Researcher: The target is a fungal N-terminal domain-containing protein from the Colletotrichum gloeosporioides species complex, possibly just one domain of it.

Its sequence is: MAEPLSILGGVAASIQLVECAATALLGTIKFIRDLREIPKKTASRVGDVERSSERVNYICRHILSSGSLTADHIGPDAVTRLSSFFETLRIAIDEAEAVLKSLIEASNSDKHTKALRLWSSLVSSTRESSILEKLRIVHQLNSELTIELEIVGLMTTAATRCVNFGLAAMNR

The starting design, a 74-residue minibinder, is: SARELVARLLRRAISFYDDLIFDESKILDYLENDPDDDDDPEDVARVAAKIRAMIARYRRHRARAARRLERVLA

Computed backbone of the complex, before any changes:
Amino acid sequence: MAEPLSILGGVAASIQLVECAATALLGTIKFIRDLREIPKKTASRVGDVERSSERVNYICRHILSSGSLTADHIGPDAVTRLSSFFETLRIAIDEAEAVLKSLIEASNSDKHTKALRLWSSLVSSTRESSILEKLRIVHQLNSELTIELEIVGLMTTAATRCVNFGLAAMNR
Amino acid sequence: SARELVARLLRRAISFYDDLIFDESKILDYLENDPDDDDDPEDVARVAAKIRAMIARYRRHRARAARRLERVLA
């Protein structure tokens, strides 16, 4: 009753935070196309992440906002699982954006000073593998969102059938 | 459990931001303690300001992760 509504409210907040984080990441990605010397591997992975993050935002804005995740149709364990997934995704997006932003800021200069060359060199040499890893994780989680929603829907459908069947044939 | 997984990820995120802060702070120390005579002091100051701004962003991310971890563990 009040507890299921509270849990559903928590999922809504997590979805909104993921939408905000994905939007920030997509904004940061726009500046990558202005960089002359980005490794091809990083550019390719950024493209994958851009597409999957746009899909995540579409799902958050247009599918999940329709109220399809009601407490009456999914159990509290399923709500908790989905909330945990969105929190995991938000953490991954924030980390990827943070590393990507530092690369862009260090690389977005004419590099005529030793200070800027030093900063740019350090960021590139220490953060390129970290960027690839963070982007890979974001893309993987973005791609798993529809699977997680299906699991929640499958559990809700099974729970509804179990309750209806149990009242008619057994108890609950 | 899902709570234990999220807490583990938040602890990793805190450590991740601490590493970024440490790396940027080392560069800032180097620039302020051993400036190149050939560099324009205004350019050095501008780069230092960018590094400080980036450290501040990492600290905000770290603080958010720490508050979320506290809530998860409560």

Where does it sit?

Modeller: Its two helices lie along a mostly helical surface spanning target T80 to K134, which mixes charged side chains with hydrophobic ones such as I91, L118 and W119. All structures and binding outcomes here are computed predictions, not measurements. Each design is compared with the parent, meaning the best design so far.

Researcher: What happens with R57→D + Y58→F, in the binder's second helix?

Modeller: Binder R57 forms a salt bridge with target E97 and leans on K101, while Y58 grazes target A98 and S102. The pair is predicted to be severely damaging, and the binder has no reliable placement. A new acid near E97 or the missing hydroxyl could matter, but this design cannot separate them.

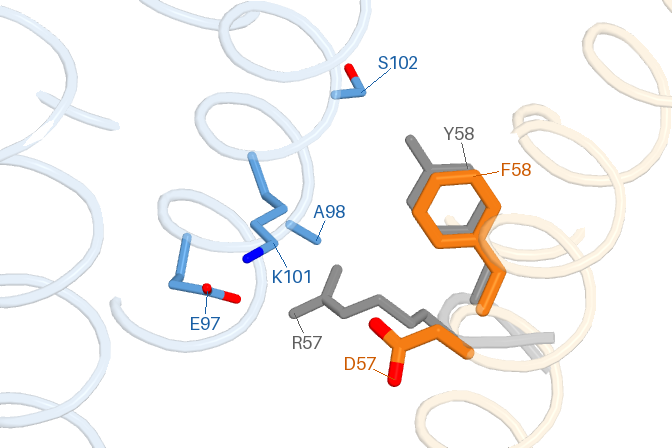
R57→D + Y58→F overlaid on the parent's pose near target E97, A98, K101 and S102, with old side chains gray, new ones orange and target residues blue. These views use one predicted model apiece and draw its polar contacts as dashes; the text counts only contacts that most of the models share.

Researcher: And Y17→F, in the first helix?

Modeller: Binder Y17 only brushes target D94, E95 and A98. Computed binding goes down sharply, leaving the pose uncertain. Since only a hydroxyl is removed, that group may matter beside these acidic residues more than the light contact suggests.

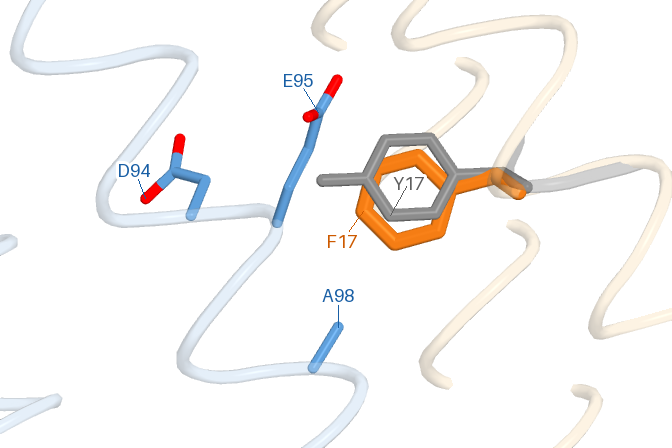
Y17→F overlaid on the parent's pose beside target D94, E95 and A98.

Researcher: What about A2→P, at the start of that helix?

Modeller: Binder A2 has a faint contact with target S84. The swap is predicted to be tolerated. The proline rests against target T80, and probably costs little because a helix's first turn accommodates it well. The parent stays.

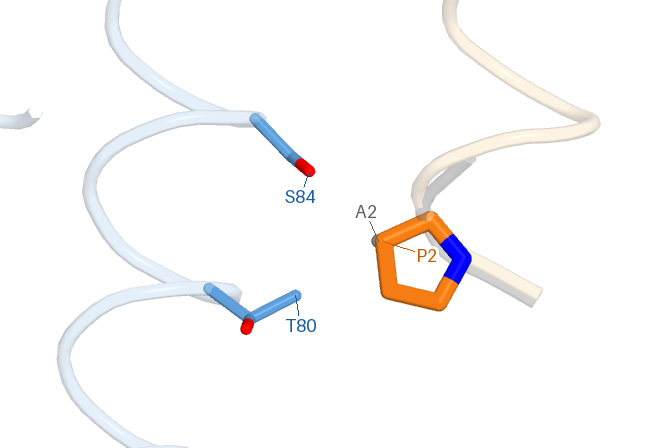
A2→P with target T80 and S84.

Researcher: How does A13→S fare, further along the same helix?

Modeller: Binder A13 sits just within reach of target I91 and E95. Serine is predicted to boost binding, and this design becomes the parent. S13 hydrogen-bonds to E95, and binder Y17 gains a hydrogen bond to that residue's backbone, although binder D43 loses one to target H112. A small hydroxyl seems to supply the acid with a partner without crowding it.

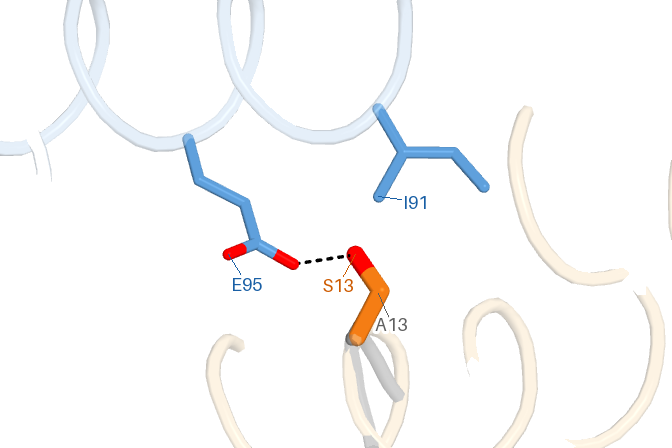
A13→S with target I91 and E95.

Researcher: With S13 in place, what does L31→T do?

Modeller: Binder L31, late in the first helix, lies against target A115. Computed binding is essentially unchanged, so the swap is not kept. Threonine still reaches A115. Nearby, binder D34 replaces D36 in a salt bridge with target K114, and D36 pairs with target R117, suggesting that this region can rearrange.

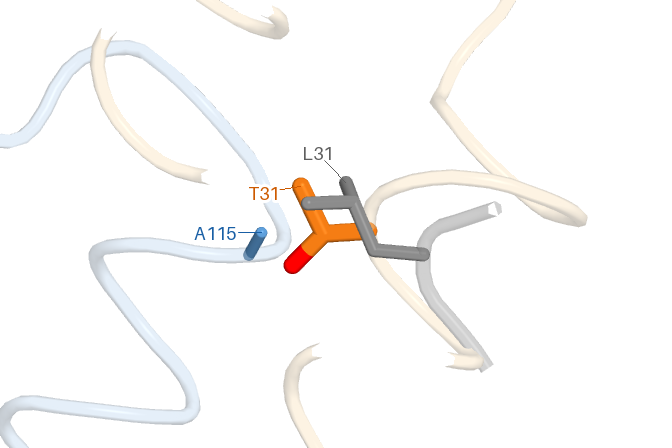
L31→T with target A115.

Researcher: What about V6→Q + S13→Y, both in the first helix?

Modeller: Binder V6 rests on target S84 and E87, and S13 has its hydrogen bond to E95. Together the swaps are predicted to diminish binding greatly. Q6 finds no lasting partner. Y13 contacts target I91, D94 and E95 and hydrogen-bonds to D94, but binder L10 loses I91 and Y17 loses E95. The large ring may displace its neighbours, though either swap could be responsible.

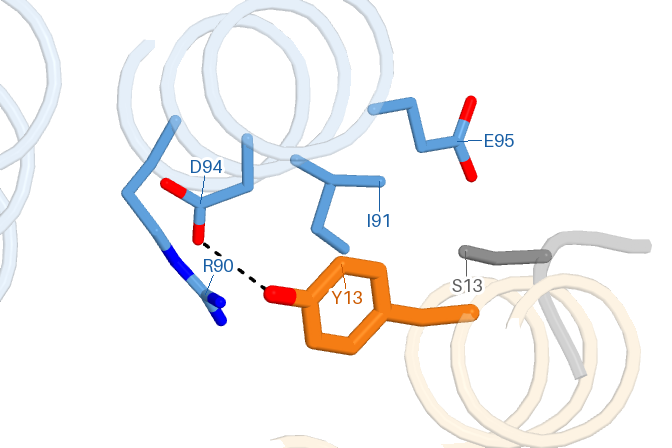
S13→Y with target R90, I91, D94 and E95.

Researcher: And E24→Q + D39→T?

Modeller: Binder E24, in the first helix, hydrogen-bonds to target W119 and forms a salt bridge with R127. Binder D39, in the connecting loop, skims target T113, K114 and A115. Computed binding goes down steeply. Q24 keeps the hydrogen bond but lacks the charge for the salt bridge, and T39 makes no consistent contact. Losing acids near a basic stretch of the target is a plausible cause, though neither swap is isolated.

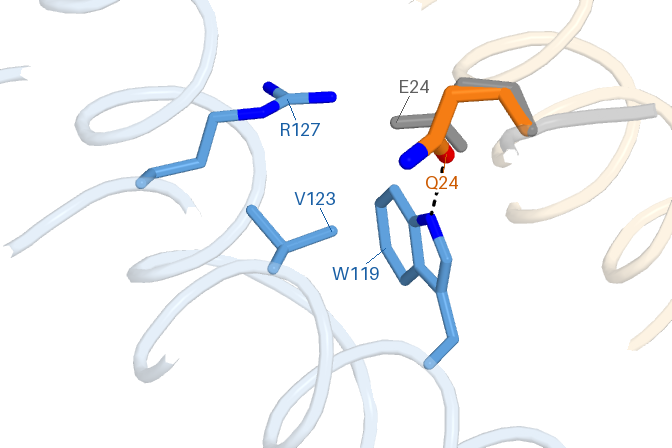
E24→Q with target W119, V123 and R127.

Researcher: What does R57→D do by itself?

Modeller: In this parent, binder R57 lies against target K101, bringing like charges together. The reversal is predicted to be tolerated. D57 forms a salt bridge with K101, and binder K50 gains one with target E105, yet there is no net benefit and the parent stays. With both target E97 and K101 nearby, either charge may find a partner.

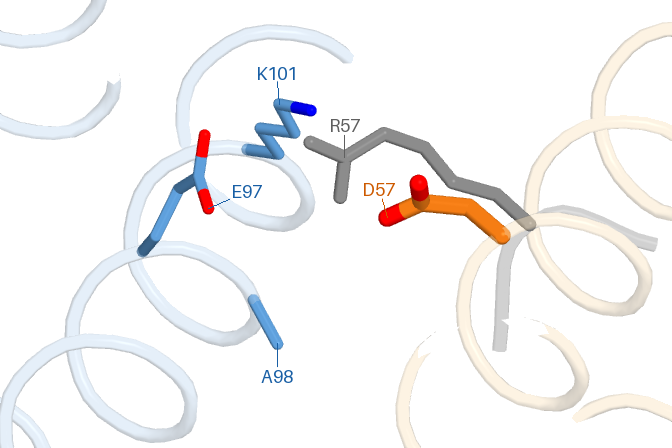
R57→D with target E97, A98 and K101.

Researcher: How about Y17→L + D39→F?

Modeller: Binder Y17 now lies on target E95 and hydrogen-bonds to its backbone, while D39 lightly meets target T113 to A115. This combination is predicted to be very damaging, with no dependable pose. Leucine cannot make that hydrogen bond, and phenylalanine puts a greasy ring into an acidic loop. Either might explain it.

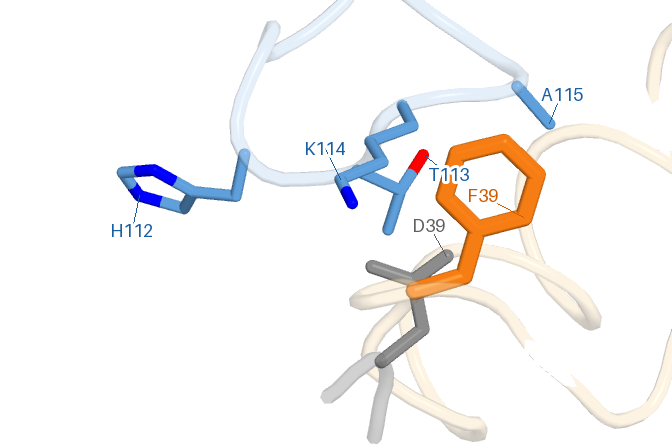
D39→F overlaid on the parent's pose near target H112, T113, K114 and A115.

Researcher: And V47→A, in the second helix?

Modeller: Binder V47 touches target L116. Computed binding stays about level, and the swap is not carried forward. Alanine still meets L116, so a smaller nonpolar side chain appears sufficient.

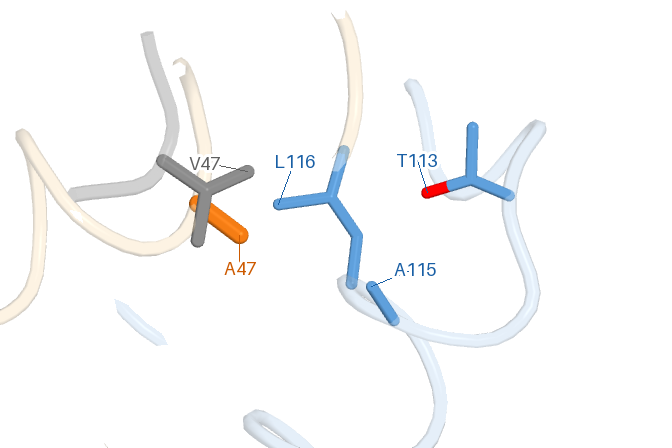
V47→A with target T113, A115 and L116.

Researcher: What comes of F16→Y, in the middle of the first helix?

Modeller: The ring of binder F16 sits against target E95, V99 and K134. The added hydroxyl is predicted to diminish binding substantially. Tyrosine touches the same residues, so the contacts do not explain the drop. Perhaps the hydroxyl is poorly accommodated there.

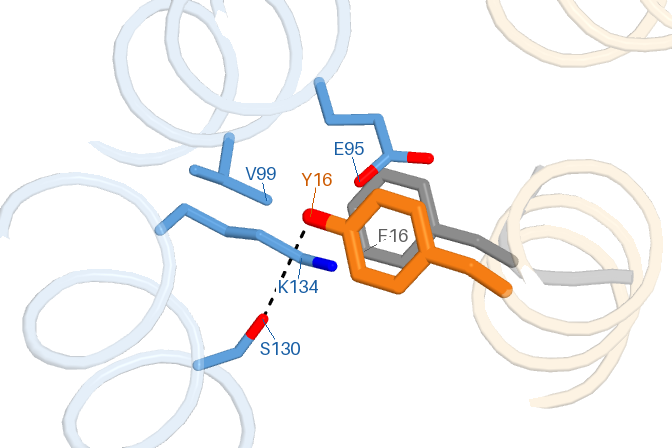
F16→Y with target E95, V99, S130 and K134.

Researcher: What about F16→R + V47→P?

Modeller: Binder F16 has those contacts with target E95, V99 and K134, and V47 meets target L116. Computed binding goes down a long way, and the pose is unresolved. Arginine brings positive charge near K134, while proline within a helix removes a backbone hydrogen bond. Both are plausible liabilities.

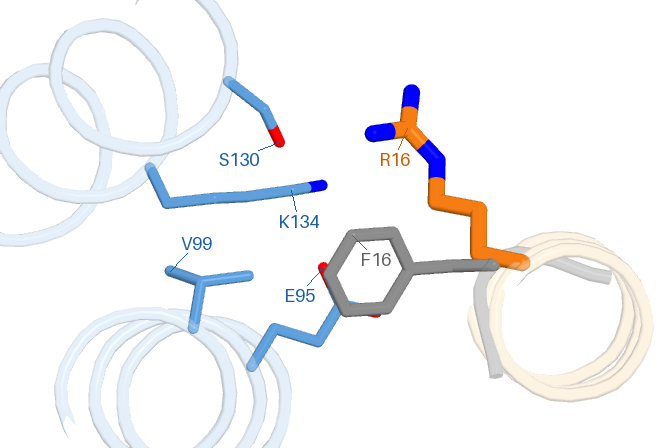
F16→R overlaid on the parent's pose near target E95, V99, S130 and K134.

Researcher: And Y58→T alone?

Modeller: Binder Y58 lies over target A98. Threonine is predicted to be highly damaging, and no convincing complex emerges. A short, branched side chain probably cannot cover that small alanine as a ring does, and it is also less comfortable in a helix.

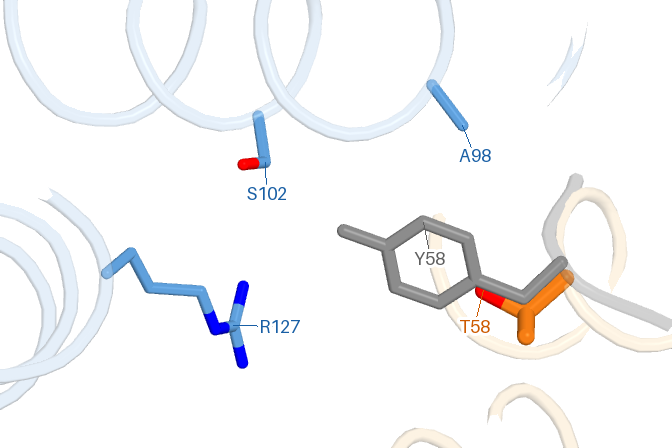
Y58→T overlaid on the parent's pose near target A98, S102 and R127.

Researcher: How does F16→K do?

Modeller: Again the swap removes the binder's ring from target E95, V99 and K134. Computed binding goes down heavily, with the binder's position in doubt. Lysine might have paired with E95, but taken with the tyrosine result, this suggests the spot prefers a wholly nonpolar side chain.

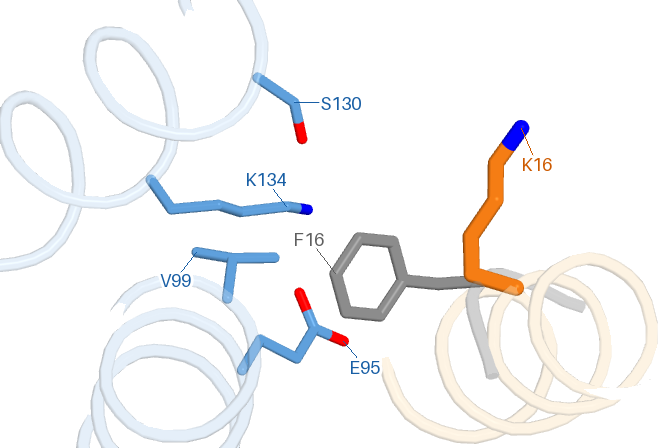
F16→K overlaid on the parent's pose near target E95, V99, S130 and K134.

Researcher: What about Y17→D + D36→Q?

Modeller: Binder Y17 contacts target E95 and its backbone, and loop residue D36 forms a salt bridge with target K114. These swaps are predicted to diminish binding severely, and the pose cannot be trusted. Aspartate would face target D94 and E95, inviting repulsion, while glutamine gives up the loop's charge pairing. Their shares are unknown.

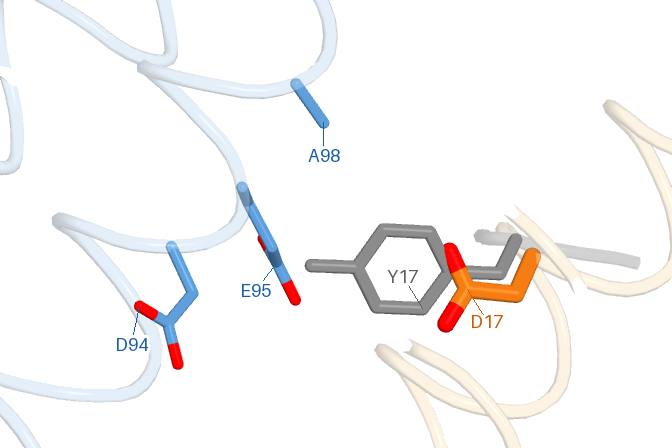
Y17→D overlaid on the parent's pose beside target D94, E95 and A98.

Researcher: And Y30→L + R68→I, one in each helix?

Modeller: Binder Y30 rests on target L118. Binder R68 forms a salt bridge with target E87, hydrogen-bonds to its backbone and lies against the like-charged R90. The prediction is that the pair is strongly damaging, with no settled pose. Isoleucine cannot replace those polar bonds, and leucine may cover L118 less well, but the blame cannot be divided.

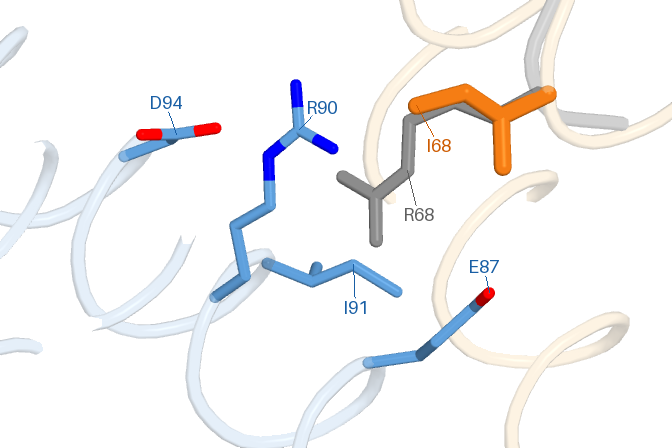
R68→I overlaid on the parent's pose near target E87, R90, I91 and D94.

Researcher: What happens with F16→Y + R68→Q?

Modeller: Binder F16 sits on target E95, V99 and K134, and R68 engages target E87 and R90. Computed binding goes down markedly, without a credible placement. F16→Y is already costly in the predictions by itself, so this says little about glutamine at position 68.

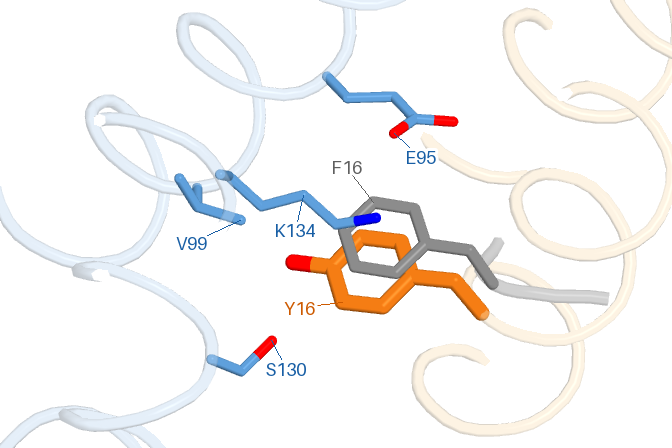
F16→Y with target E95, V99, S130 and K134.

Researcher: How about M54→T + Y58→F, a turn apart in the second helix?

Modeller: Binder M54 lies against target S102 and E105, and Y58 against target A98. The pair is predicted to be advantageous and becomes the parent. T54 hydrogen-bonds to E105, and F58 covers both A98 and S102. Binder R57 gains a hydrogen bond to the backbone of A98, though D36 loses its salt bridge to target K114. A polar partner for the acid and a snugly seated ring may both help, but neither earns the credit alone. Y58→F also appears in the damaging pair with R57→D, on the starting design, so its effect probably depends on its neighbours.

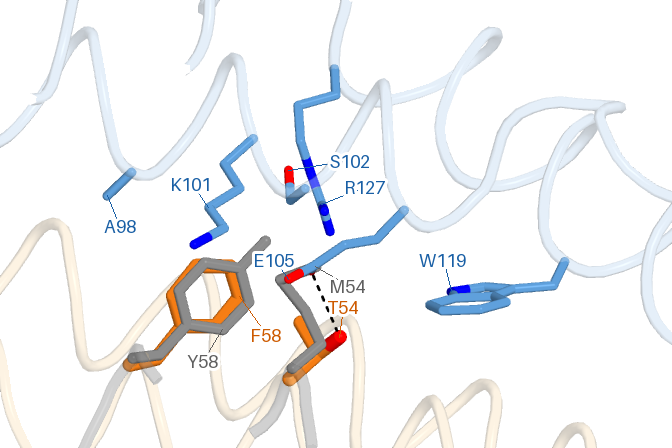
M54→T + Y58→F with target A98, K101, S102, E105, W119 and R127.

Researcher: Which design is best overall?

Modeller: That one, carrying A13→S + M54→T + Y58→F. Its predicted binding is far better than the start's, and its interface is modelled with confidence.

Its sequence is: SARELVARLLRRSISFYDDLIFDESKILDYLENDPDDDDDPEDVARVAAKIRATIARFRRHRARAARRLERVLA

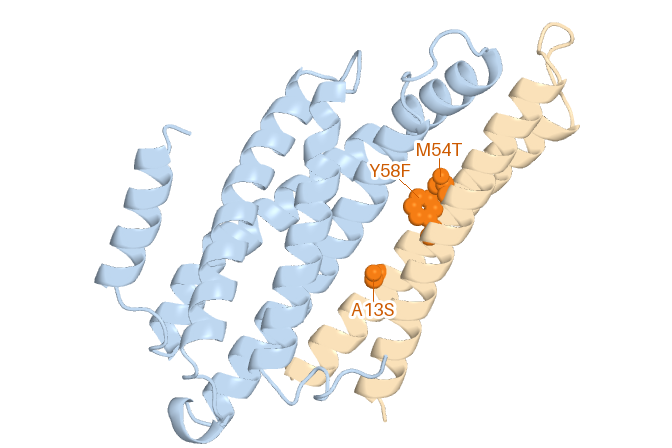
The whole final complex, with the target pale blue, the binder pale orange and side chains that differ from the start as orange spheres.

Researcher: So what does this target want from a binder?

Modeller: The predictions favor rings over the middle of the site: phenylalanine at binder 16 against target V99, tyrosine at 17 beside target E95, and an aromatic at 58 over target A98. They also favor small hydroxyl side chains facing target acids, with serine at 13 for E95 and, as part of a pair of swaps, threonine at 54 for E105.

Around these, binder V6, L9 and L10 cover target S84 to I91, while binder I27, Y30, L31, V47 and I51 cover target A115 to L122. Binder E24 pairs with target R127, and binder R68 with target E87. Those charges look worth keeping, though they are only changed alongside other swaps. Binder positions 2, 31, 47 and 57 each tolerate the single swap tried.

Avoid polar or charged groups at binder 16, removing the hydroxyl at 17, and shrinking 58 to threonine. On weaker evidence from paired swaps, the predictions also discourage a bulky residue at 13, proline inside the second helix, and stripping acids from the loop near target K114.